# Reading an antibody interface with RadA

The target is the bacterial DNA repair protein RadA, possibly a single domain of it.

Target sequence: MLSSSEDIAISPRIAFSAEVGLSGEIRPVTRIEQRISEAEKMGFEEILISKYNLKGLDKSRYKAIRINAVSKVEEVFQHLFA

Starting antibody Fv, numbered sequentially along each chain: VH: QVQLQESGPGLVAPSQSLSITCTVSGFSLTKYIDNWVRQPPGKGLEWLGMIHSSGGTYYNSALKSRLSISKDNSKSQVFLKMNSLHTDDTARYYCARMTPKGMPYWGQGTTLTVSS VL: DIVLTQSPASLSASVGETVTITCRASGNLYMFVAWYQQKQGKSPQLLVYSAIKLADGVPSRFSGSGSGTQYSLKINSLQPEDFGSYYCQHIGFYTLTFGGGTKLEIK

A model of the two together, with the target as the first chain:
Amino acid sequence: MLSSSEDIAISPRIAFSAEVGLSGEIRPVTRIEQRISEAEKMGFEEILISKYNLKGLDKSRYKAIRINAVSKVEEVFQHLFA
Amino acid sequence: QVQLQESGPGLVAPSQSLSITCTVSGFSLTKYIDNWVRQPPGKGLEWLGMIHSSGGTYYNSALKSRLSISKDNSKSQVFLKMNSLHTDDTARYYCARMTPKGMPYWGQGTTLTVSS
Amino acid sequence: DIVLTQSPASLSASVGETVTITCRASGNLYMFVAWYQQKQGKSPQLLVYSAIKLADGVPSRFSGSGSGTQYSLKINSLQPEDFGSYYCQHIGFYTLTFGGGTKLEIK
Repeated sequence: MLSSSEDIAISPRIAFSAEVGLSGEIRPVTRIEQRISEAEKMGFEEILISKYNLKGLDKSRYKAIRINAVSKVEEVFQHLFA
Repeated sequence: QVQLQESGPGLVAPSQSLSITCTVSGFSLTKYIDNWVRQPPGKGLEWLGMIHSSGGTYYNSALKSRLSISKDNSKSQVFLKMNSLHTDDTARYYCARMTPKGMPYWGQGTTLTVSS
Repeated sequence: DIVLTQSPASLSASVGETVTITCRASGNLYMFVAWYQQKQGKSPQLLVYSAIKLADGVPSRFSGSGSGTQYSLKINSLQPEDFGSYYCQHIGFYTLTFGGGTKLEIK
């Protein structure tokens, strides 16, 4: 599935690539562009990332995957019900 | 207000099949996941499987060859079927409904005894 | 497959004491953790979801904490109604897993 312990599939179509802090805050990870590209190649339709990884990210490079930023673990949990 | 109620056969012989129905009332949300959980006498909770409101199912890997979960939205019912029963399947069986705020809704459970 | 190890398996405490129950996971749970109380003969009742959020109606003497692979439930100033069994749970996207339980008894 995904190659990193920091990346998980939250459904067959949605990936999650971030770290989670003590208060449930979503923290950025290194190499976010590589992680997004991997998820796109694996056929995920959406990837959830930290809003802090959006800085400097060219979302238009990713034609087959939608990139959504989340701030709190509760927002990630809600996608389980999508 | 929200109520889940399990209904099952009570006593079943080994090698036969179990069918349990969970009836849900008083719930108005459209985004939920229904779960089956069992508890053998004096022991802990064991998750059996889930069904999403959209119909997708997932099972405890150790039991999946014997389990089937389905639902009937028109009757607000969720069904558990378990084949090839053993005496160690004796337990209280619960249905529980998960929402974005965790899994606060549980039935009272129904007891299954598997005995010859 | 995530394995949850709950400790202690049993615990004796007096009314008014503060206790902590720990749940250790074989992998990162990403705060997708819930805690339940089960009184003898009753269904489990949700205490905490998302590792740190109190469920509706749960007294503030209960609190959840942790991240990564280790999570805890703390009960401040135990009351007579708090004695019973406690379970942690990982809410995975394809599976749910319960800890083995902790029985909290009156000393």

Every structure and outcome here reflects how a computer model sees the interface, and none comes from a laboratory measurement.

## CDR-L3 and CDR-L2 around the target's helix

VL Gly92, in CDR-L3, only grazes the target's Leu80. How would you rate G92L: helpful, harmful or neutral?

Prediction: Helpful, and this mutant replaces the starting design as the reference. Leu92 packs against RadA's strand residue Ile8, probably supplying a hydrophobic contact that glycine cannot. Elsewhere, VH His52 gains contacts with RadA's Phe81 and Ala82 and VH Pro100 reaches its Gln78, while VL Phe93 leaves its Ile10 and Leu80.

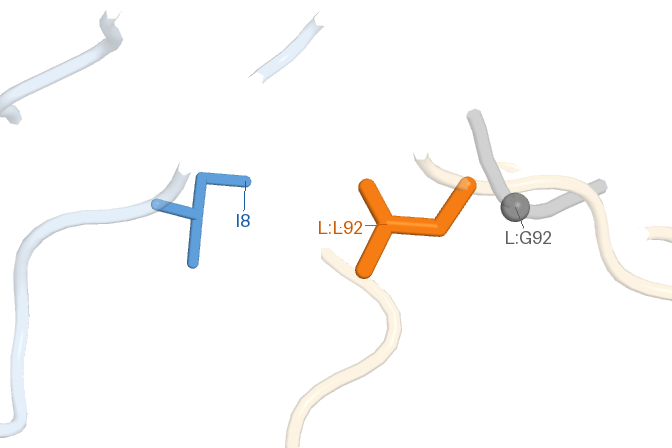
VL G92L beside RadA Ile8, with the old side chain gray, the new one orange and the target's residues blue. In every panel, a dashed line is a polar contact in that particular model; the discussion ignores those that don't recur across predictions.

Next door, VL Ile91 rests on the target's helix at Phe77 and Leu80. Does I91M favour binding or disfavour it?

Prediction: It strongly disfavours it, so Ile91 stays. The model cannot place this mutant with confidence, which leaves no reliable contacts to interpret.

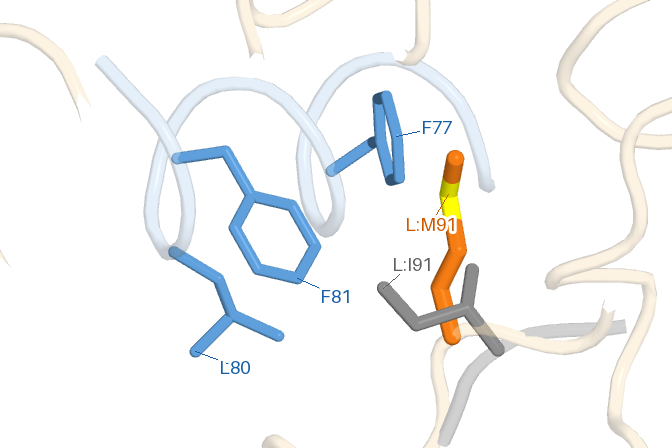
VL I91M with RadA Phe77, Leu80 and Phe81.

VL Ser50, in CDR-L2, lies against the target's Glu74. Could S50N weaken the interaction?

Prediction: Unlikely; it should strengthen it, and the mutation joins G92L in the reference. Asn50 packs on RadA's Phe77, which VL Ile91 no longer touches. VH Pro100 loses RadA's Gln78, and VL Tyr30 loses a hydrogen bond to its Glu6 backbone. The longer side chain may fit the helix better, but the contacts alone do not explain the gain.

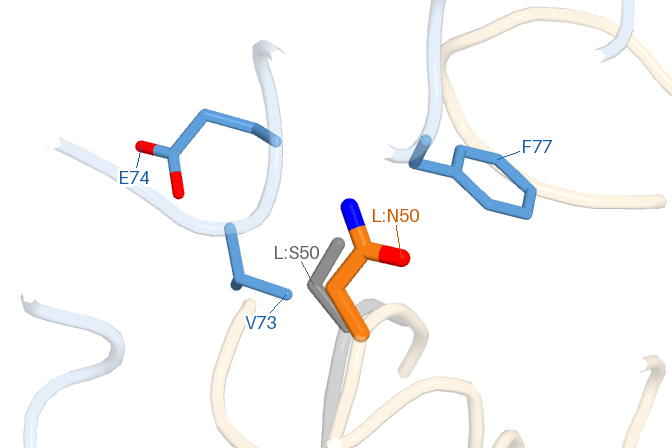
VL S50N with RadA Val73, Glu74 and Phe77.

With Asn50 in place, VL Ile91 touches only the target's Leu80. Will I91M in this setting let the binder engage more strongly?

Prediction: No, much less strongly, and the reference is unchanged. Met91 packs on RadA's Phe77 and Phe81 instead of Leu80. Although VH Pro100 and VL Asn50 add contacts, VH Ile33 also loses the target's Leu80, and VH His52 loses its Phe81 and Ala82. Both tests suggest that a compact, branched side chain seats the helix better than long, flexible methionine.

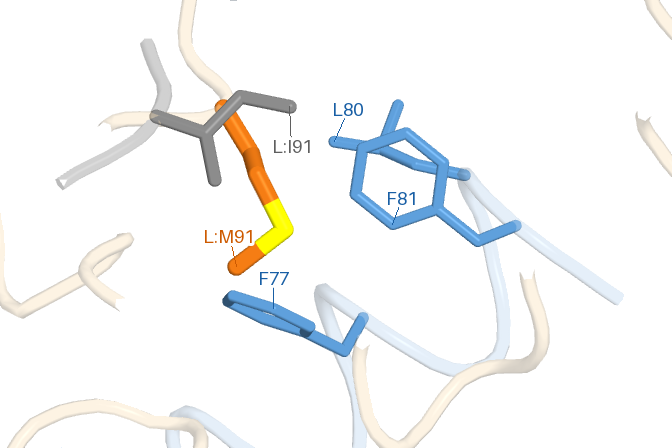
VL I91M in the Asn50 background, with RadA Phe77, Leu80 and Phe81.

## CDR-H2 near the target's C-terminus

VH Gly56 has no lasting contact with the target. If you tried G56R, what would you anticipate for binding?

Prediction: Essentially no change, so Gly56 remains. Arg56 hydrogen-bonds to the backbone of RadA's Ala82 but also approaches its positively charged Arg13. Repulsion may cancel the benefit of the bond.

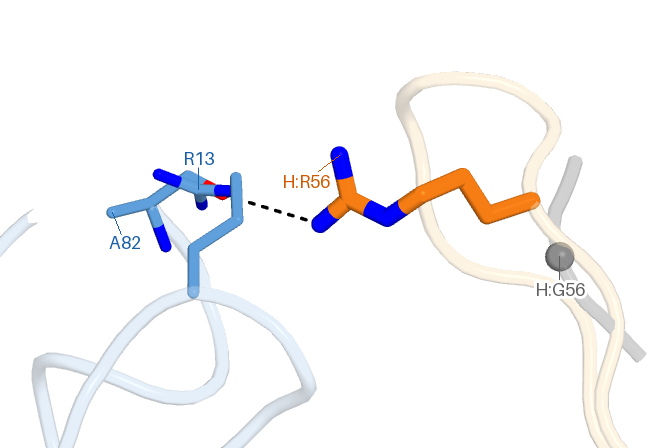
VH G56R with RadA Arg13 and Ala82.

VH Ser53 likewise makes no consistent contact. Is S53N helpful, harmful or neutral?

Prediction: Neutral, and the reference keeps serine. Asn53 makes no steady contact either, so this polar swap probably lies too far from RadA to matter.

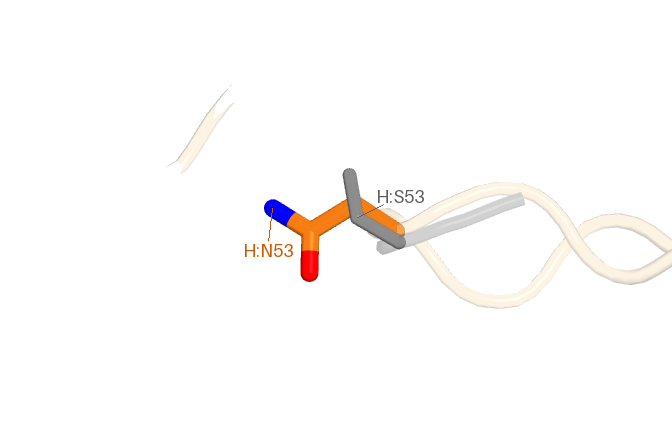
VH S53N, with no target residue near enough to be drawn.

## CDR-L3 and CDR-L1 along the target's strands

VL Phe93 covers the target's Ala9, Ser11 and Pro12. Does F93T favour binding or disfavour it?

Prediction: It disfavours it by a wide margin, so Phe93 stays. Thr93 merely brushes RadA's Ala9 and Ile10. A small polar side chain apparently cannot replace the broad surface that the ring lays over this strand.

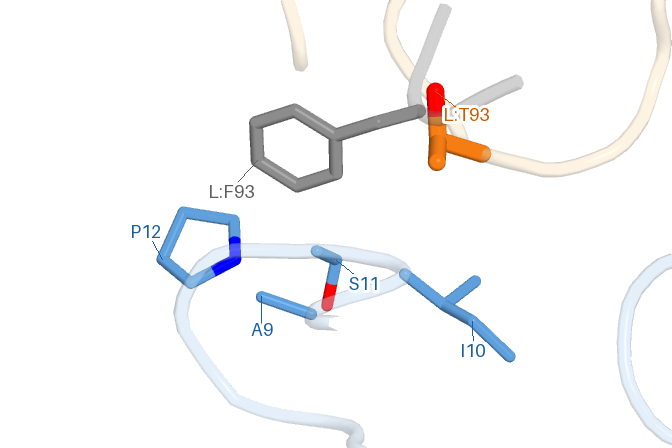
VL F93T with RadA Ala9, Ile10, Ser11 and Pro12.

VL Tyr94 packs on the target's Ser11 and Leu80 and hydrogen-bonds to the Leu80 backbone. Could Y94L weaken the interaction?

Prediction: Unlikely; it should stay similar, and the reference retains tyrosine. Leu94 keeps both packing contacts without the hydrogen bond, while VL Phe93 loses touch with RadA's Ser11. Packing seems to matter more here than the hydroxyl.

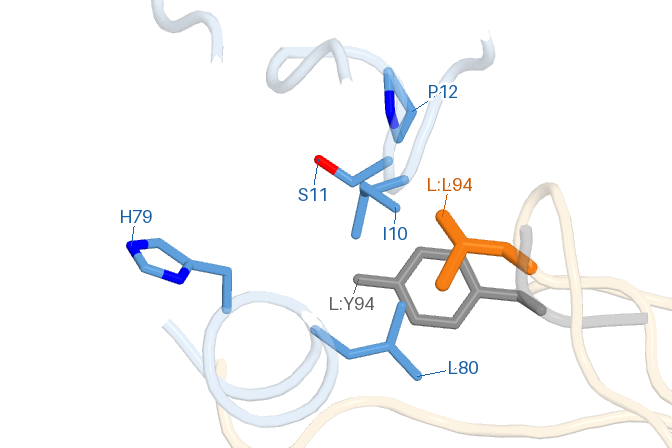
VL Y94L with RadA Ile10, Ser11, Pro12, His79 and Leu80.

In CDR-L1, VL Tyr30 packs on the target's Ile8 and Val20 and hydrogen-bonds to its Ser5 backbone. Will Y30I let the binder engage more strongly?

Prediction: Yes, more strongly, and the mutation is carried into the reference. Ile30 contacts RadA's Ile8, Phe16 and Val20, while VL Asn28 takes over the bond to Ser5. VL Phe32 also reaches the target's Leu80, and VH Pro100 its Gln78. A branched hydrocarbon probably fits this nonpolar cluster more snugly than tyrosine does.

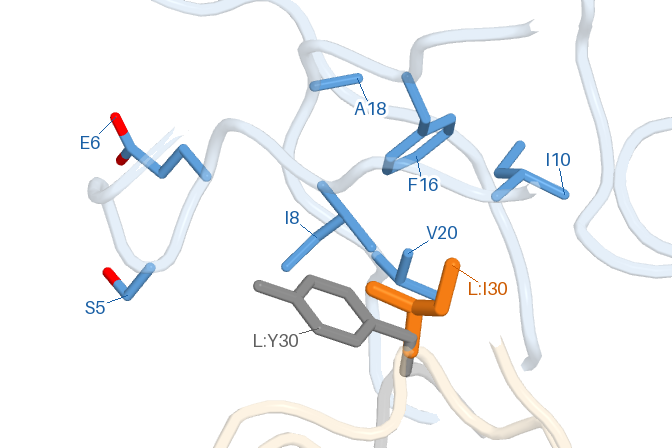
VL Y30I with RadA Ser5, Ile8, Phe16, Val20 and nearby residues.

## CDR-L2 and CDR-H3 beside loop and helix

VL Ile52 sits against Ser23 in a target loop. What would you expect I52L to do to binding?

Prediction: Essentially nothing, so Ile52 remains. Leu52 touches the same serine, suggesting that this contact is insensitive to where the side chain branches.

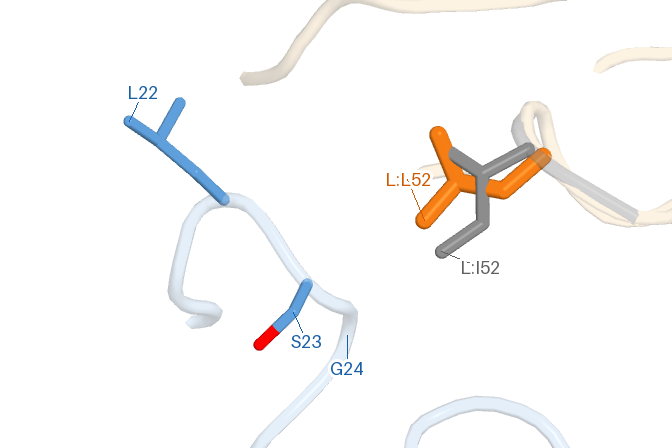
VL I52L with RadA Leu22, Ser23 and Gly24.

VL Lys53 packs against the target's Glu74 and forms a salt bridge with it. How does K53N rate: helpful, harmful or neutral?

Prediction: Neutral, and lysine is kept. Asn53 hydrogen-bonds to the same glutamate, so an uncharged polar partner appears to serve about as well as a positive one.

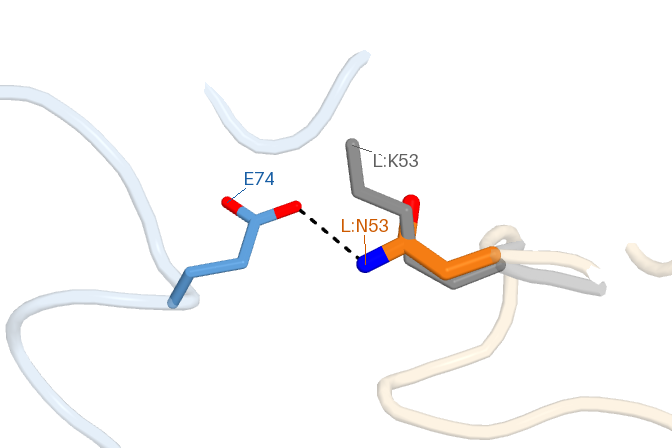
VL K53N with RadA Glu74.

VH Pro100, in CDR-H3, leans on the target's Gln78 and Phe81. Does P100L favour binding or disfavour it?

Prediction: Neither, it seems, and Pro100 stays. Leu100 meets the same residues, so either nonpolar side chain probably covers this part of the helix adequately.

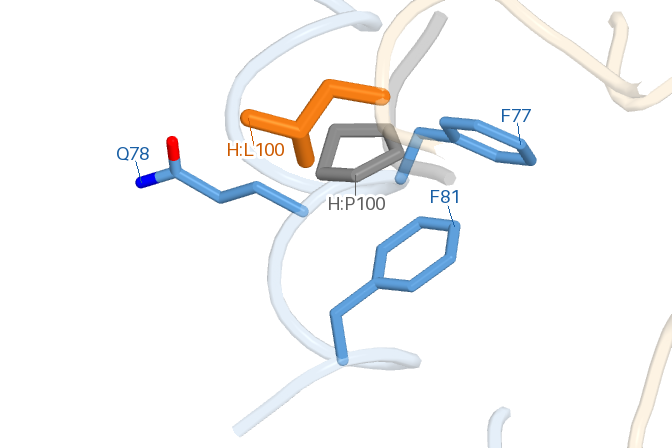
VH P100L with RadA Phe77, Gln78 and Phe81.

## CDR-L1 and CDR-H1 on the hydrophobic surfaces

VL Ile30 nestles among the target's Ile8, Phe16 and Val20. Could I30R weaken the interaction?

Prediction: Yes, it likely weakens it, so the reference stands. Arg30 keeps those contacts, packs on RadA's Glu6 and hydrogen-bonds to its Ser5 and Glu6 backbones. However, VL Asn28 loses its bond to the target's Ser5, VL Phe32 leaves Leu80, and VL Phe93 loses a backbone-to-backbone hydrogen bond with Ile10. Fitting a long, charged side chain against this nonpolar cluster may unsettle the surrounding loops.

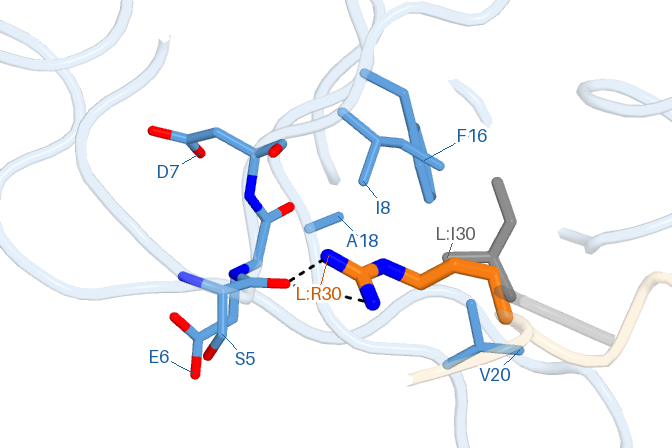
VL I30R with RadA Ser5, Glu6, Ile8, Phe16, Val20 and nearby residues.

VL Phe32 spans the target's Ile10, Val73, Val76, Phe77 and Leu80. Will F32L let the binder engage more strongly?

Prediction: No, about as strongly, and Phe32 is retained. Leu32 touches only RadA's Phe77. The contacts do not explain why losing so much packing costs so little.

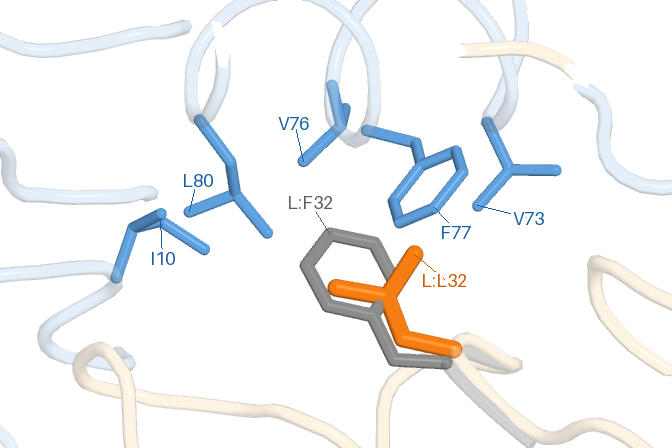
VL F32L with RadA Ile10, Val73, Val76, Phe77 and Leu80.

VH Ile33, in CDR-H1, packs on the target's Leu80 and Phe81. If you tried I33Y, what outcome for binding would you anticipate?

Prediction: A decline, so Ile33 stays. Tyr33 keeps both contacts and hydrogen-bonds to RadA's Leu80 backbone. VH His52 shifts its own bond from that backbone to Phe81's and stops packing on Phe81. VL Ile91 trades the target's Leu80 for Phe77, and VL Met31 reaches its Gly24. The larger ring may crowd the end of the helix and displace useful neighbours.

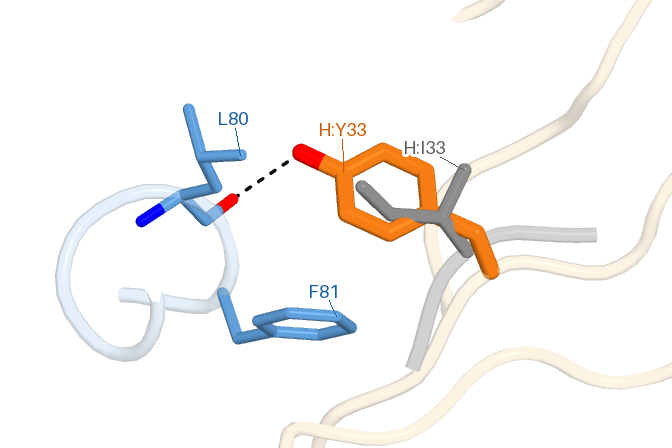
VH I33Y with RadA Leu80 and Phe81.

Back in CDR-L1, VL Ile30 still contacts the target's Ile8, Phe16 and Val20. Is I30H helpful, harmful or neutral?

Prediction: Harmful, and isoleucine is kept. His30 hydrogen-bonds to RadA's Ser5 backbone but packs only on Ile8. VL Asn28, Phe32 and Phe93 lose the same contacts as with arginine. Tyrosine, arginine and histidine all bond to Ser5 yet trail isoleucine, suggesting that nonpolar fit outweighs that bond at this position.

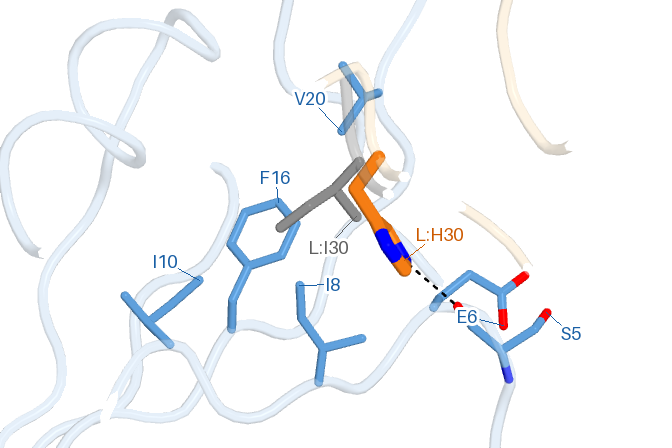
VL I30H with RadA Ser5, Glu6, Ile8, Ile10, Phe16 and Val20.

## The assembled interface

The best design overall carries VL G92L, S50N and Y30I, with VH unchanged. It is predicted to bind far better than the starting design, and its interface is modelled with confidence.

Final sequence: VH: QVQLQESGPGLVAPSQSLSITCTVSGFSLTKYIDNWVRQPPGKGLEWLGMIHSSGGTYYNSALKSRLSISKDNSKSQVFLKMNSLHTDDTARYYCARMTPKGMPYWGQGTTLTVSS VL: DIVLTQSPASLSASVGETVTITCRASGNLIMFVAWYQQKQGKSPQLLVYNAIKLADGVPSRFSGSGSGTQYSLKINSLQPEDFGSYYCQHILFYTLTFGGGTKLEIK

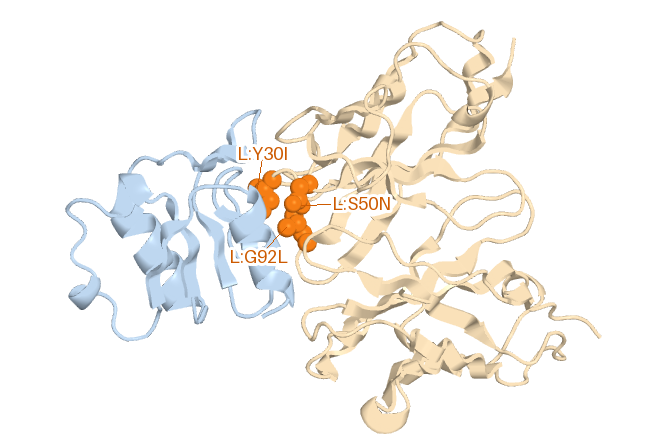
The whole final complex, with RadA pale blue, the antibody pale orange and the side chains that differ from the start as orange spheres.

## What RadA wants from a binder

The predictions favour nonpolar cover on RadA's strands: isoleucine at VL 30 against Ile8, Phe16 and Val20, leucine at VL 92 against Ile8, and the broad ring of VL Phe93 over Ala9, Ser11 and Pro12. On the target's helix, they favour compact, branched isoleucines, at VL 91 against Leu80 and at VH 33 against Leu80 and Phe81, along with asparagine at VL 50 beside Phe77.

There is more latitude elsewhere. Leucine is tolerated at VL 32, 52 and 94 and at VH 100, and either lysine or asparagine at VL 53 can partner RadA's Glu74. The changes at VH 53 and 56 bring no predicted gain.

The predictions argue against methionine at VL 91, threonine at VL 93, tyrosine at VH 33, and polar or charged side chains at VL 30. On this surface, an added hydrogen bond does not appear to make up for disturbed packing.